The target is a nucleoside 2-deoxyribosyltransferase from the Patescibacteria group. Its site combined helices and loops, with a mixture of charged, aromatic and aliphatic side chains.

Target sequence: MKYQYCIVSRWRNRKQVEELTQQIRKKNKTVYSFIEGDGANYALKDSEQKYEPEEFMKKYESIPDWKNDPRVSEIFKIDMDALKNSENVILLLPAGKSAHIEAGAAYGLGKKCIVIGEQKETESLYLIFDEFYTTSDDFIQSLN

Starting binder, a three-helix minibinder of 64 residues: MSEENKAFVREQLRLDRSPTLLLQLLVQRGLYTPEDMIVVEELEREVDALDEREDAQGIRRWRS

The predicted pose of the binder on its target:
């Protein structure tokens, strides 16, 4: 297993993801997140390639025919591999639909699922989580 | 950052897409410089404020 933890969240929560990442590492644990992992490396490496003018013109649109686009498939594989290579998967709230899908996939893969943050509404599917913490500090204090 | 690129980024932020996909979209459009990320952070605050106003009005975008 390459990582002890994988953090999933929404992009707008990335500063909190960065803080949690550093706190986990201070506890001598390994962690993956979208900020630093294979997805970030793939995106940066892809930017070094020249694009034909036609592809440059498409930058203003969503990816057309995204279900058949090999770049979308590679991004999906990278996200799923991060879950597969991790022992524990942390959903850091607030989060959106993509992070919740990742948490569900992690549960289906047999990973220990942890949620950090407040969930006010009753949601039965949150029972996929083995551990609940109100704050990142609470989670970090639980680590040895 | 151009107004057209700001509008695109706002839309992506509101969709709460996979962060890996969002990063790819920003990088492919050349919008991932330190200067661009300052603007993205401003747009994030605008989107957060809009979400909070919609929540106060009872408009639901996503539930888990």
């Amino acid at each position: 297993m390459k990582y002890q933890y994988c953090i999933v969240s929404r992009w707008r929560n990335r500063k909190q993801v960065e803080e949690l990442t550093q706190q986990i590492r201070k506890k001598n644990k390994t962690v993956y997140s979208f900020i630093e992992g294979d997805g970030a490396n793939y995106a940066l490496k892809d930017s070094e390639q020249k694009y034909e003018p036609e592809e440059f013109m498409k930058k203003y649109e969503s990816i057309p025919d995204w279900k058949n686009d090999p770049r979308v498939s590679e991004i999906f594989k990278i996200d799923m591999d991060a879950l597969k290579n991790s022992e524990n998967v942390i959903l850091l709230l607030p989060a959106g639909k993509s992070a919740h899908i990742e948490a569900g996939a992690a549960y289906g893969l047999g990973k220990k699922c942890i949620v950090i943050g407040e969930q006010k509404e009753t949601e039965s599917l949150y029972l996929i989580f083995d551990e609940f913490y109100t704050t990142s500090d609470d989670f970090i204090q639980s680590l040895n | 950052m151009s107004e057209e690129n700001k509008a695109f980024v706002r839309e992506q932020l509101r969709l709460d897409r996979s962060p890996t996909l969002l990063l790819q979209l920003l990088v492919q459009r050349g919008l991932y410089t330190p200067e661009d990320m300052i603007v993205v952070e401003e747009l994030e605050r605008e989107v957060d404020a809009l979400d909070e106003r919609e929540d106060a009005q009872g408009i639901r975008r996503w539930r888990s």

The binder's second helix lay across the site, while its third ran beside the target loop carrying Arg10, Trp11 and Arg12. Nothing was measured in a laboratory: all structures and outcomes were computed. Each design was compared with its parent, the best design up to that point, and mutations were carried forward only when they improved on it.

## Design 1: Asp16Glu

Mutating binder aspartate 16 to glutamate left predicted affinity about the same. In the loop after the first helix, either acid formed salt bridges with target Arg10 and Arg12. Glutamate added hydrogen bonds to target Gly96 and Ser98, but binder Glu41 lost its salt bridges, which may have offset the gain.

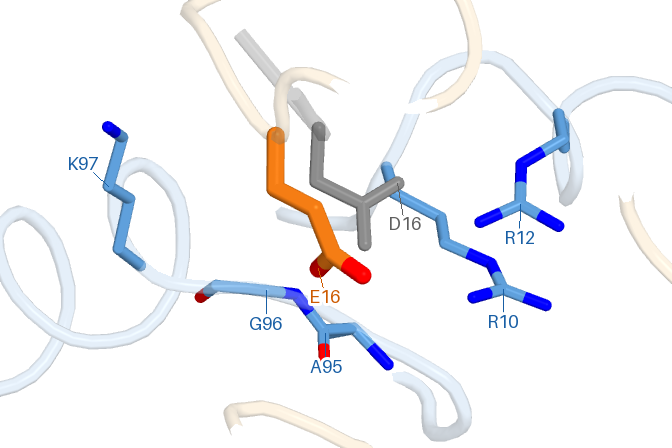
Binder Asp16 (old side chain, gray) and Glu16 (new, orange) beside target Arg10, Arg12 and Gly96 (blue). Throughout, dashed lines are the polar contacts of just the one model drawn; the text goes by what most predictions agree on, which may be fewer bonds.

## Design 2: Val40Pro

With valine 40 changed to proline, the modelled interaction got weaker. The binder's valine had only grazed target Trp11, yet the variant could not be placed reliably. Proline lacks the amide hydrogen that helices use, so it probably disturbed the third helix.

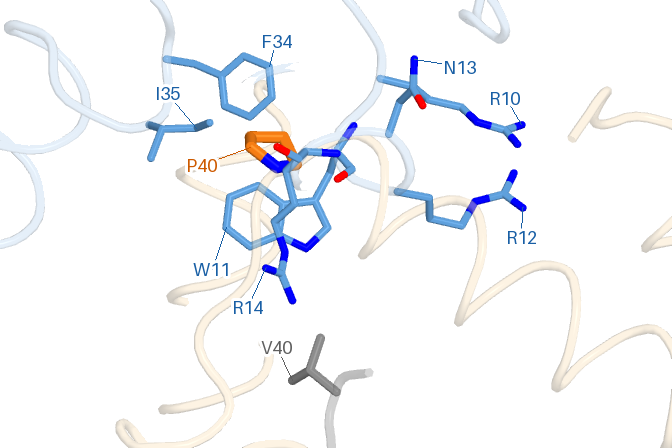
Val40Pro laid onto the parent's pose, near target Trp11, Arg12 and Arg14.

## Design 3: Leu22Val and Leu26Lys

Changing leucine 22 to valine and leucine 26 to lysine, both in the binder's second helix, was expected to reduce affinity. Leu22 had rested against target Trp11, with Leu26 at its fringe. No dependable pose emerged. A shorter side chain and a new charge may both have suited the indole ring poorly, but their effects were not separated.

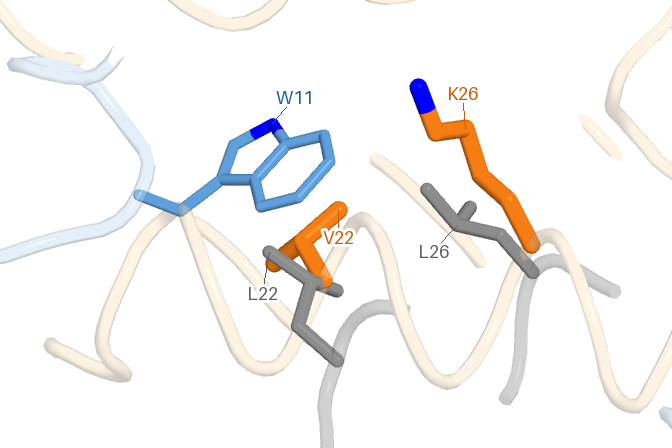
Leu22Val and Leu26Lys overlaid on the parent's pose beside target Trp11.

## Design 4: Pro19Arg

The mutation of binder proline 19 to arginine weakened the modelled interaction. At the start of the second helix, proline had nestled against target Arg10, Trp11 and Phe34. The variant's placement was uncertain, but a long cation plausibly fitted badly so near Arg10.

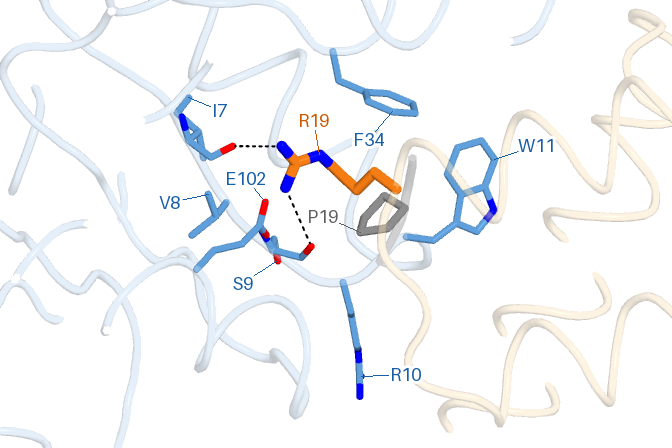
Pro19Arg among target Ser9, Arg10, Trp11 and Phe34.

## Design 5: Phe8Arg

Predicted affinity fell when phenylalanine 8, in the binder's first helix, was changed to arginine. The ring had made only glancing contact with target Lys59, Tyr60 and Glu61, and the variant had no reliable pose, so the contacts did not explain the loss.

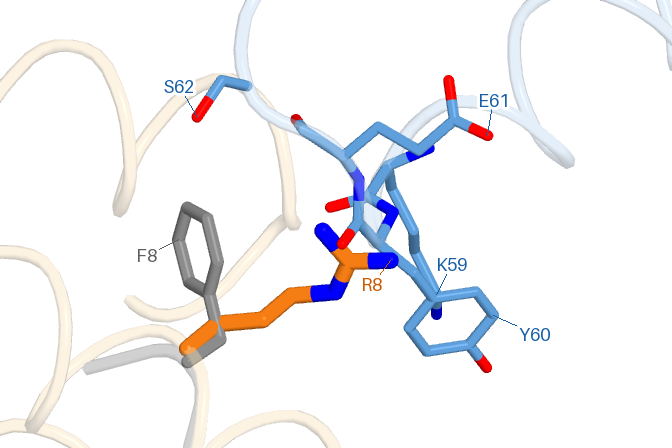
Phe8Arg superimposed on the parent's pose by target Lys59, Tyr60 and Glu61.

## Design 6: Asp16Arg

Changing binder aspartate 16 to arginine was expected to reduce affinity. The acid had paired with target Arg10 and Arg12, and without it the binder could not be positioned confidently. Since glutamate was tolerated, negative charge seemed to matter more here than exact length.

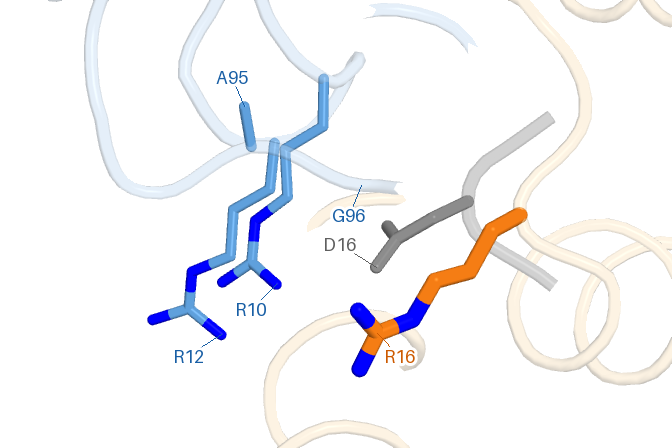
Asp16Arg next to target Arg10, Arg12 and Gly96.

## Design 7: Arg29Asp

The modelled interaction got weaker on mutating arginine 29 to aspartate, late in the binder's second helix. Arginine had lain against target Lys59 and hydrogen-bonded to its backbone. A short acid cannot donate such a bond, a possible cause, although the variant's geometry remained unresolved.

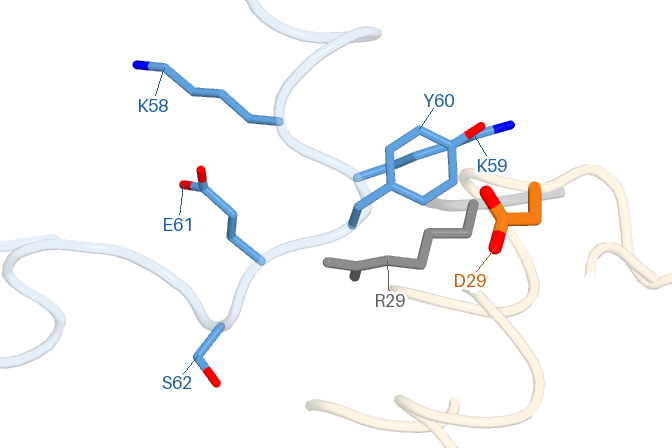
Arg29Asp laid onto the parent's pose, with target Lys58, Lys59 and Glu61.

## Design 8: Arg17Ile and Arg29Lys

Together, binder arginine 17 to isoleucine and arginine 29 to lysine were expected to enhance affinity greatly, and this design became the parent. Loop position 17 only brushed the target before and after, while Lys29 kept no steady contact in place of arginine's bond to target Lys59.

The gains appeared elsewhere. The backbone of binder Leu15 bonded to target Lys97, and binder Asp51 paired with target Arg10, though binder Ser18 lost its bond to target Ser98. Removing a positive charge may have helped the loop settle against a basic surface, but neither mutation was tested alone.

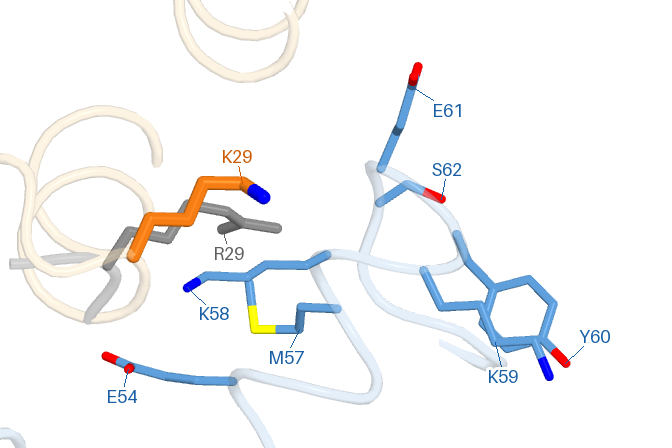
Arg29Lys near target Met57, Lys58, Lys59 and Glu61.

## Design 9: Leu22Met

Mutating binder leucine 22 to methionine made the modelled interaction stronger, and the mutation was kept. Both side chains met target Trp11, but binder Leu26 now pressed against it too, while binder Leu13 lost a backbone hydrogen bond to target Arg12. Flexible, unbranched methionine may have let the second helix fit more closely around the indole.

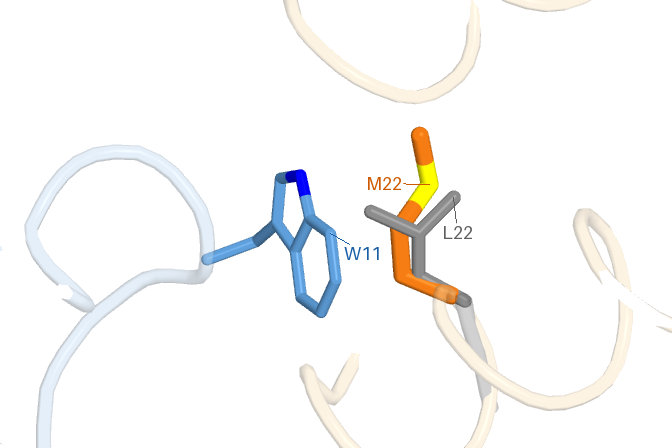
Leu22Met against target Trp11.

## Design 10: Pro19Trp and Val47Tyr

A large drop in predicted affinity followed the binder mutations proline 19 to tryptophan and valine 47 to tyrosine. Proline had contacted target Arg10, Trp11 and Phe34, and valine, in the third helix, target Arg12. No convincing pose was found. Either bulky ring could have crowded this target loop.

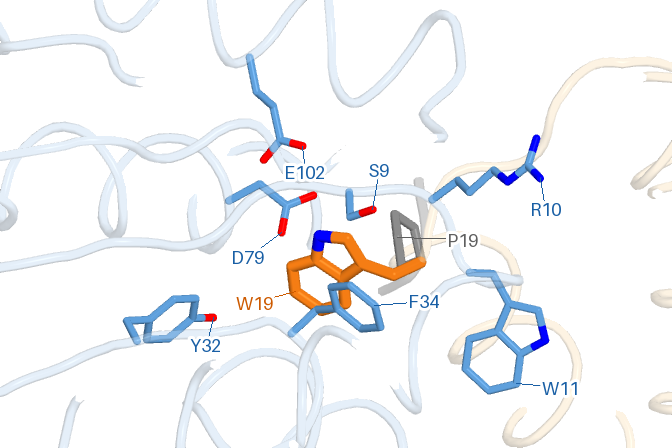
Pro19Trp overlaid on the parent's pose among target Arg10, Trp11 and Phe34.

## Design 11: Glu44Leu

The modelled interaction got much weaker with binder glutamate 44 changed to leucine. From the third helix, glutamate had hydrogen-bonded to target Trp11, leaned on Arg12 and formed a salt bridge with Arg14. Leucine can make neither polar interaction, which probably explained the loss and the lack of a reliable pose.

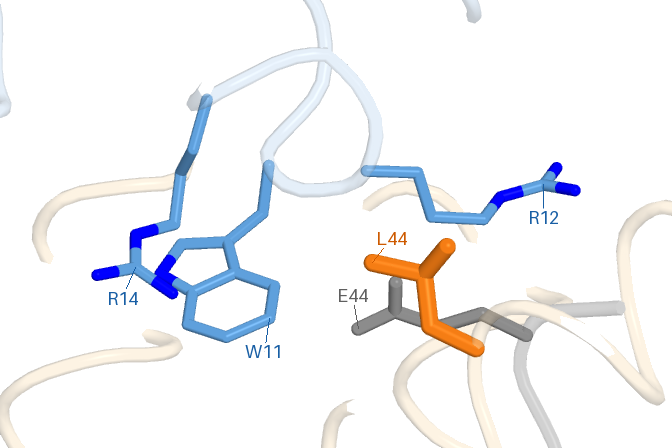
Glu44Leu facing target Trp11, Arg12 and Arg14.

## Design 12: Pro19Glu

Changing binder proline 19 to glutamate was expected to reduce affinity sharply. Glutamate kept contact with target Trp11 and reached Arg14, but left Arg10 and Phe34. Nearby, binder Asp16 and Ser18 lost hydrogen bonds to target Ser98 and Asp79, respectively. New contacts, including a backbone bond between binder Ile17 and target Trp11, apparently did not compensate.

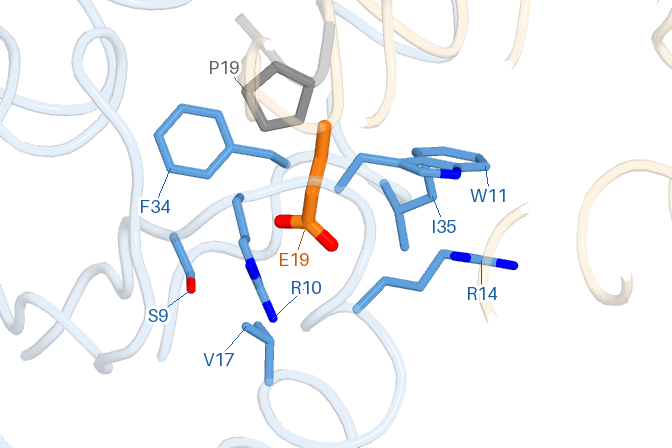
Pro19Glu with target Arg10, Trp11, Arg14 and Phe34.

## Design 13: Gln24Phe

Changing binder glutamine 24 to phenylalanine was expected to enhance affinity, making this the new parent. In the middle of the second helix, glutamine had touched target Ala43 and Ile75. The ring kept both and also reached target Tyr42, Ile63 and Arg71, while binder Val27 gained contact with target Leu44. This largely nonpolar patch probably suited an aromatic ring better than an amide.

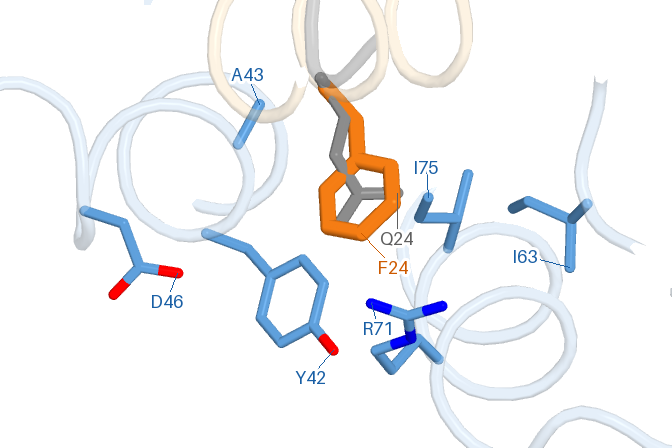
Gln24Phe amid target Tyr42, Ala43, Ile63, Arg71 and Ile75.

## Design 14: Val47Gln

The modelled interaction was essentially unchanged by mutating binder valine 47 to glutamine, so valine stayed. Either residue lay against target Arg12, suggesting that this contact did not require a hydrophobic side chain. The first helix lost contacts with target Tyr60 and Glu61 at no evident cost.

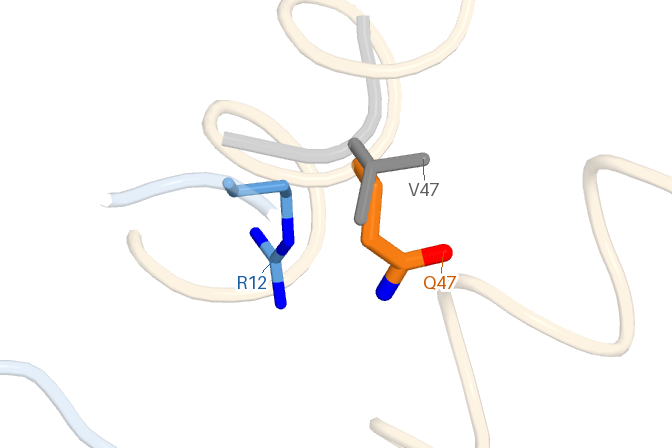
Val47Gln alongside target Arg12.

## Design 15: Ile17Tyr

Mutating binder isoleucine 17 to tyrosine lowered predicted affinity. Both residues merely skimmed the target near Ser98. Binder Ser18 regained its backbone bond to that serine and binder Glu4 lost contact with target Tyr60, an exchange that offered no clear explanation.

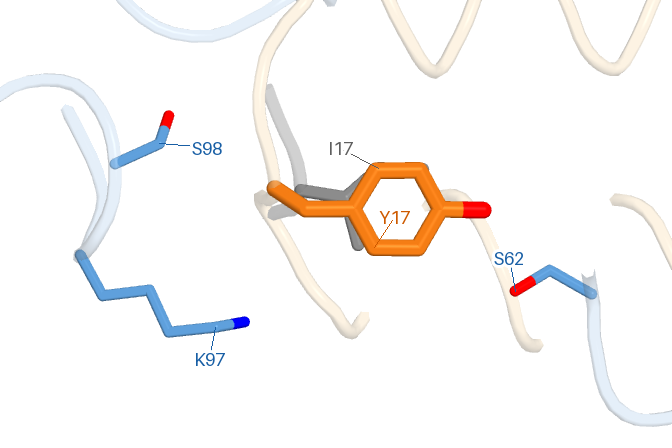
Ile17Tyr near target Ser62, Lys97 and Ser98.

## Design 16: Pro19Trp and Met22Phe

Combining proline 19 to tryptophan with methionine 22 to phenylalanine in the binder weakened the modelled interaction. Tryptophan kept proline's partners, reached target Ser9, Arg14 and Val17, and hydrogen-bonded to the target backbone. Phenylalanine still met target Trp11. However, binder Leu26 lost that same partner, and binder Asp48 its salt bridge to target Arg10. One or both rings may have gained room at their neighbours' expense.

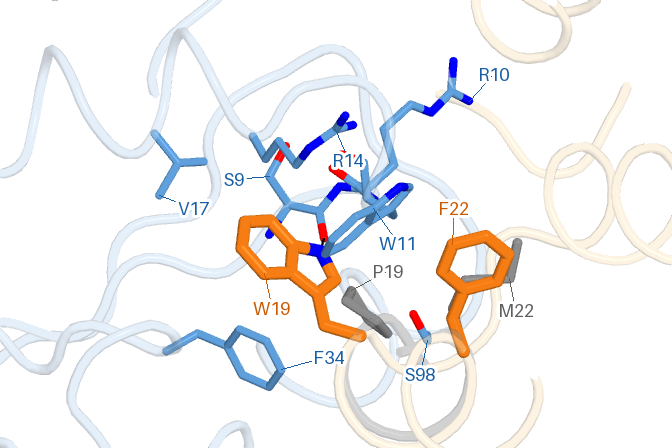
Pro19Trp and Met22Phe beside target Ser9, Arg10, Trp11 and Phe34.

## Design 17: Ser2Trp and Thr20Lys

Affinity was expected to fall with binder serine 2 changed to tryptophan and threonine 20 to lysine. Trp2, near the chain's start, found no lasting partner. In the second helix, Lys20 replaced threonine's hydrogen bond to target Asp79 with a salt bridge and reached target Tyr32 and Ile78, but gave up Gly39 and Ile75. Binder Leu15 and Val27 also lost contacts. Compact threonine may have fitted better, though the pair left the cause open.

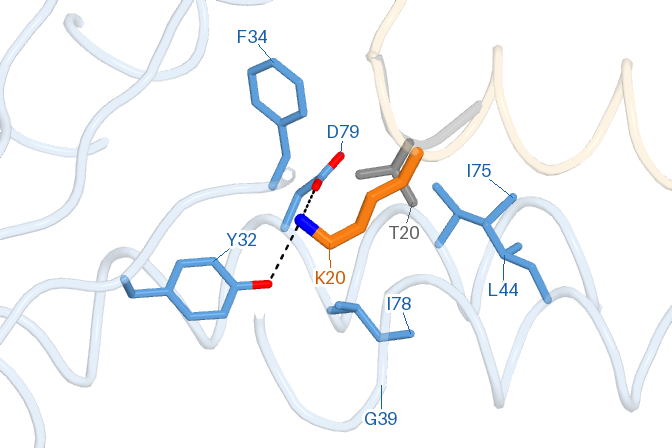
Thr20Lys among target Tyr32, Ile75, Ile78 and Asp79.

## Design 18: Leu13Met and Glu44His

The binder mutations leucine 13 to methionine and glutamate 44 to histidine gave a weaker modelled interaction. Position 13, in the first helix, stayed against target Arg12. Histidine bonded to that arginine's backbone but lacked glutamate's links to target Trp11 and Arg14, and binder Asp16 lost its salt bridge to target Arg10. As in design 11, losing the acid was a likely cause, although it was not isolated here.

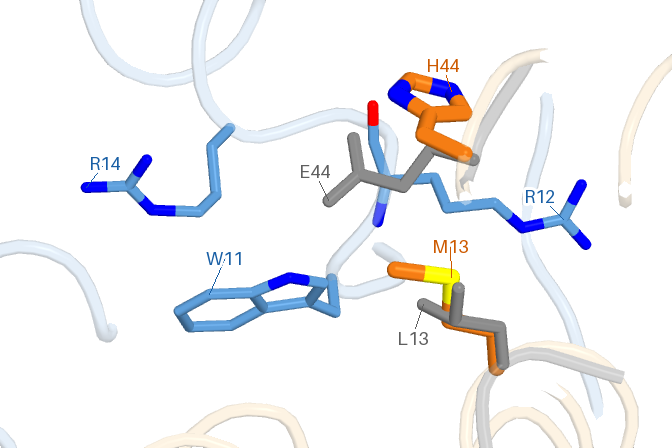
Glu44His and Leu13Met around target Trp11, Arg12 and Arg14.

## Design 19: Pro19Glu with Phe24 present

Binder proline 19 to glutamate, now in the parent carrying Phe24, was again expected to reduce affinity, though less severely. Glutamate retained target Arg10, Trp11 and Phe34, and only a few other contacts shifted, so these did not explain the loss. Proline's rigid backbone may have helped shape the start of the helix.

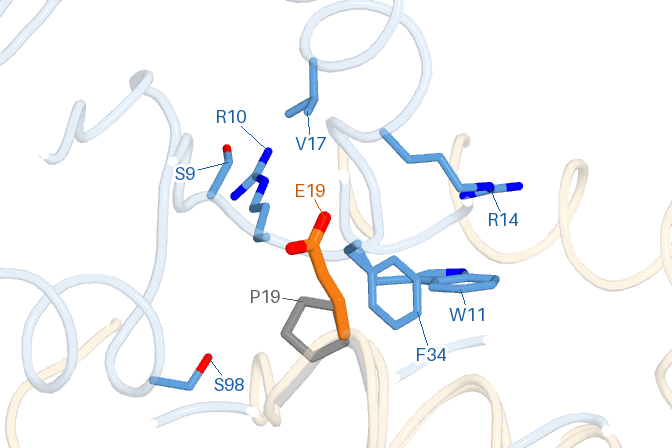
Pro19Glu beside target Arg10, Trp11, Phe34 and Ser98.

## The resulting binder

Design 13 ranked best overall, with a confidently predicted interface and a far stronger modelled interaction than the start. It carried arginine 17 to isoleucine, leucine 22 to methionine, glutamine 24 to phenylalanine and arginine 29 to lysine.

Final sequence: MSEENKAFVREQLRLDISPTLMLFLLVQKGLYTPEDMIVVEELEREVDALDEREDAQGIRRWRS

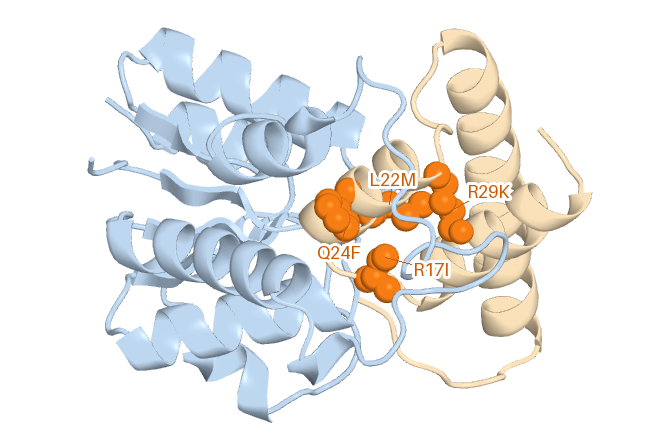
The whole complex, with the target pale blue, the binder pale orange and side chains that differ from the start as orange spheres.

The predictions favored a binder that met the target's arginines with acids. Binder Asp16, Glu41, Glu44, Asp48 and Asp51 surrounded target Arg10, Arg12 and Arg14. Either acid served at position 16, whereas designs that reversed that charge or removed the acid at 44 fared worse.

Along the binder's second helix, they favored mostly nonpolar side chains: proline at 19, methionine at 22 and leucines at 23 and 26 around target Trp11, and phenylalanine at 24 against target Tyr42, Ile63 and Ile75. The small hydroxyl side chains of binder Ser18 and Thr20 bonded to target Asp79. Binder Ile17 and Lys29 were favored as a pair, and in the final model the lysine reached target Met57 and the backbone of Lys58 and Glu61.

The predictions argued against replacing binder Pro19, putting proline within the third helix, or placing arginine at 8, tyrosine at 17 or aspartate at 29. Added bulk was favored at the nonpolar patch facing position 24, but designs that set larger rings against the target's Trp11 loop had lower predicted affinity.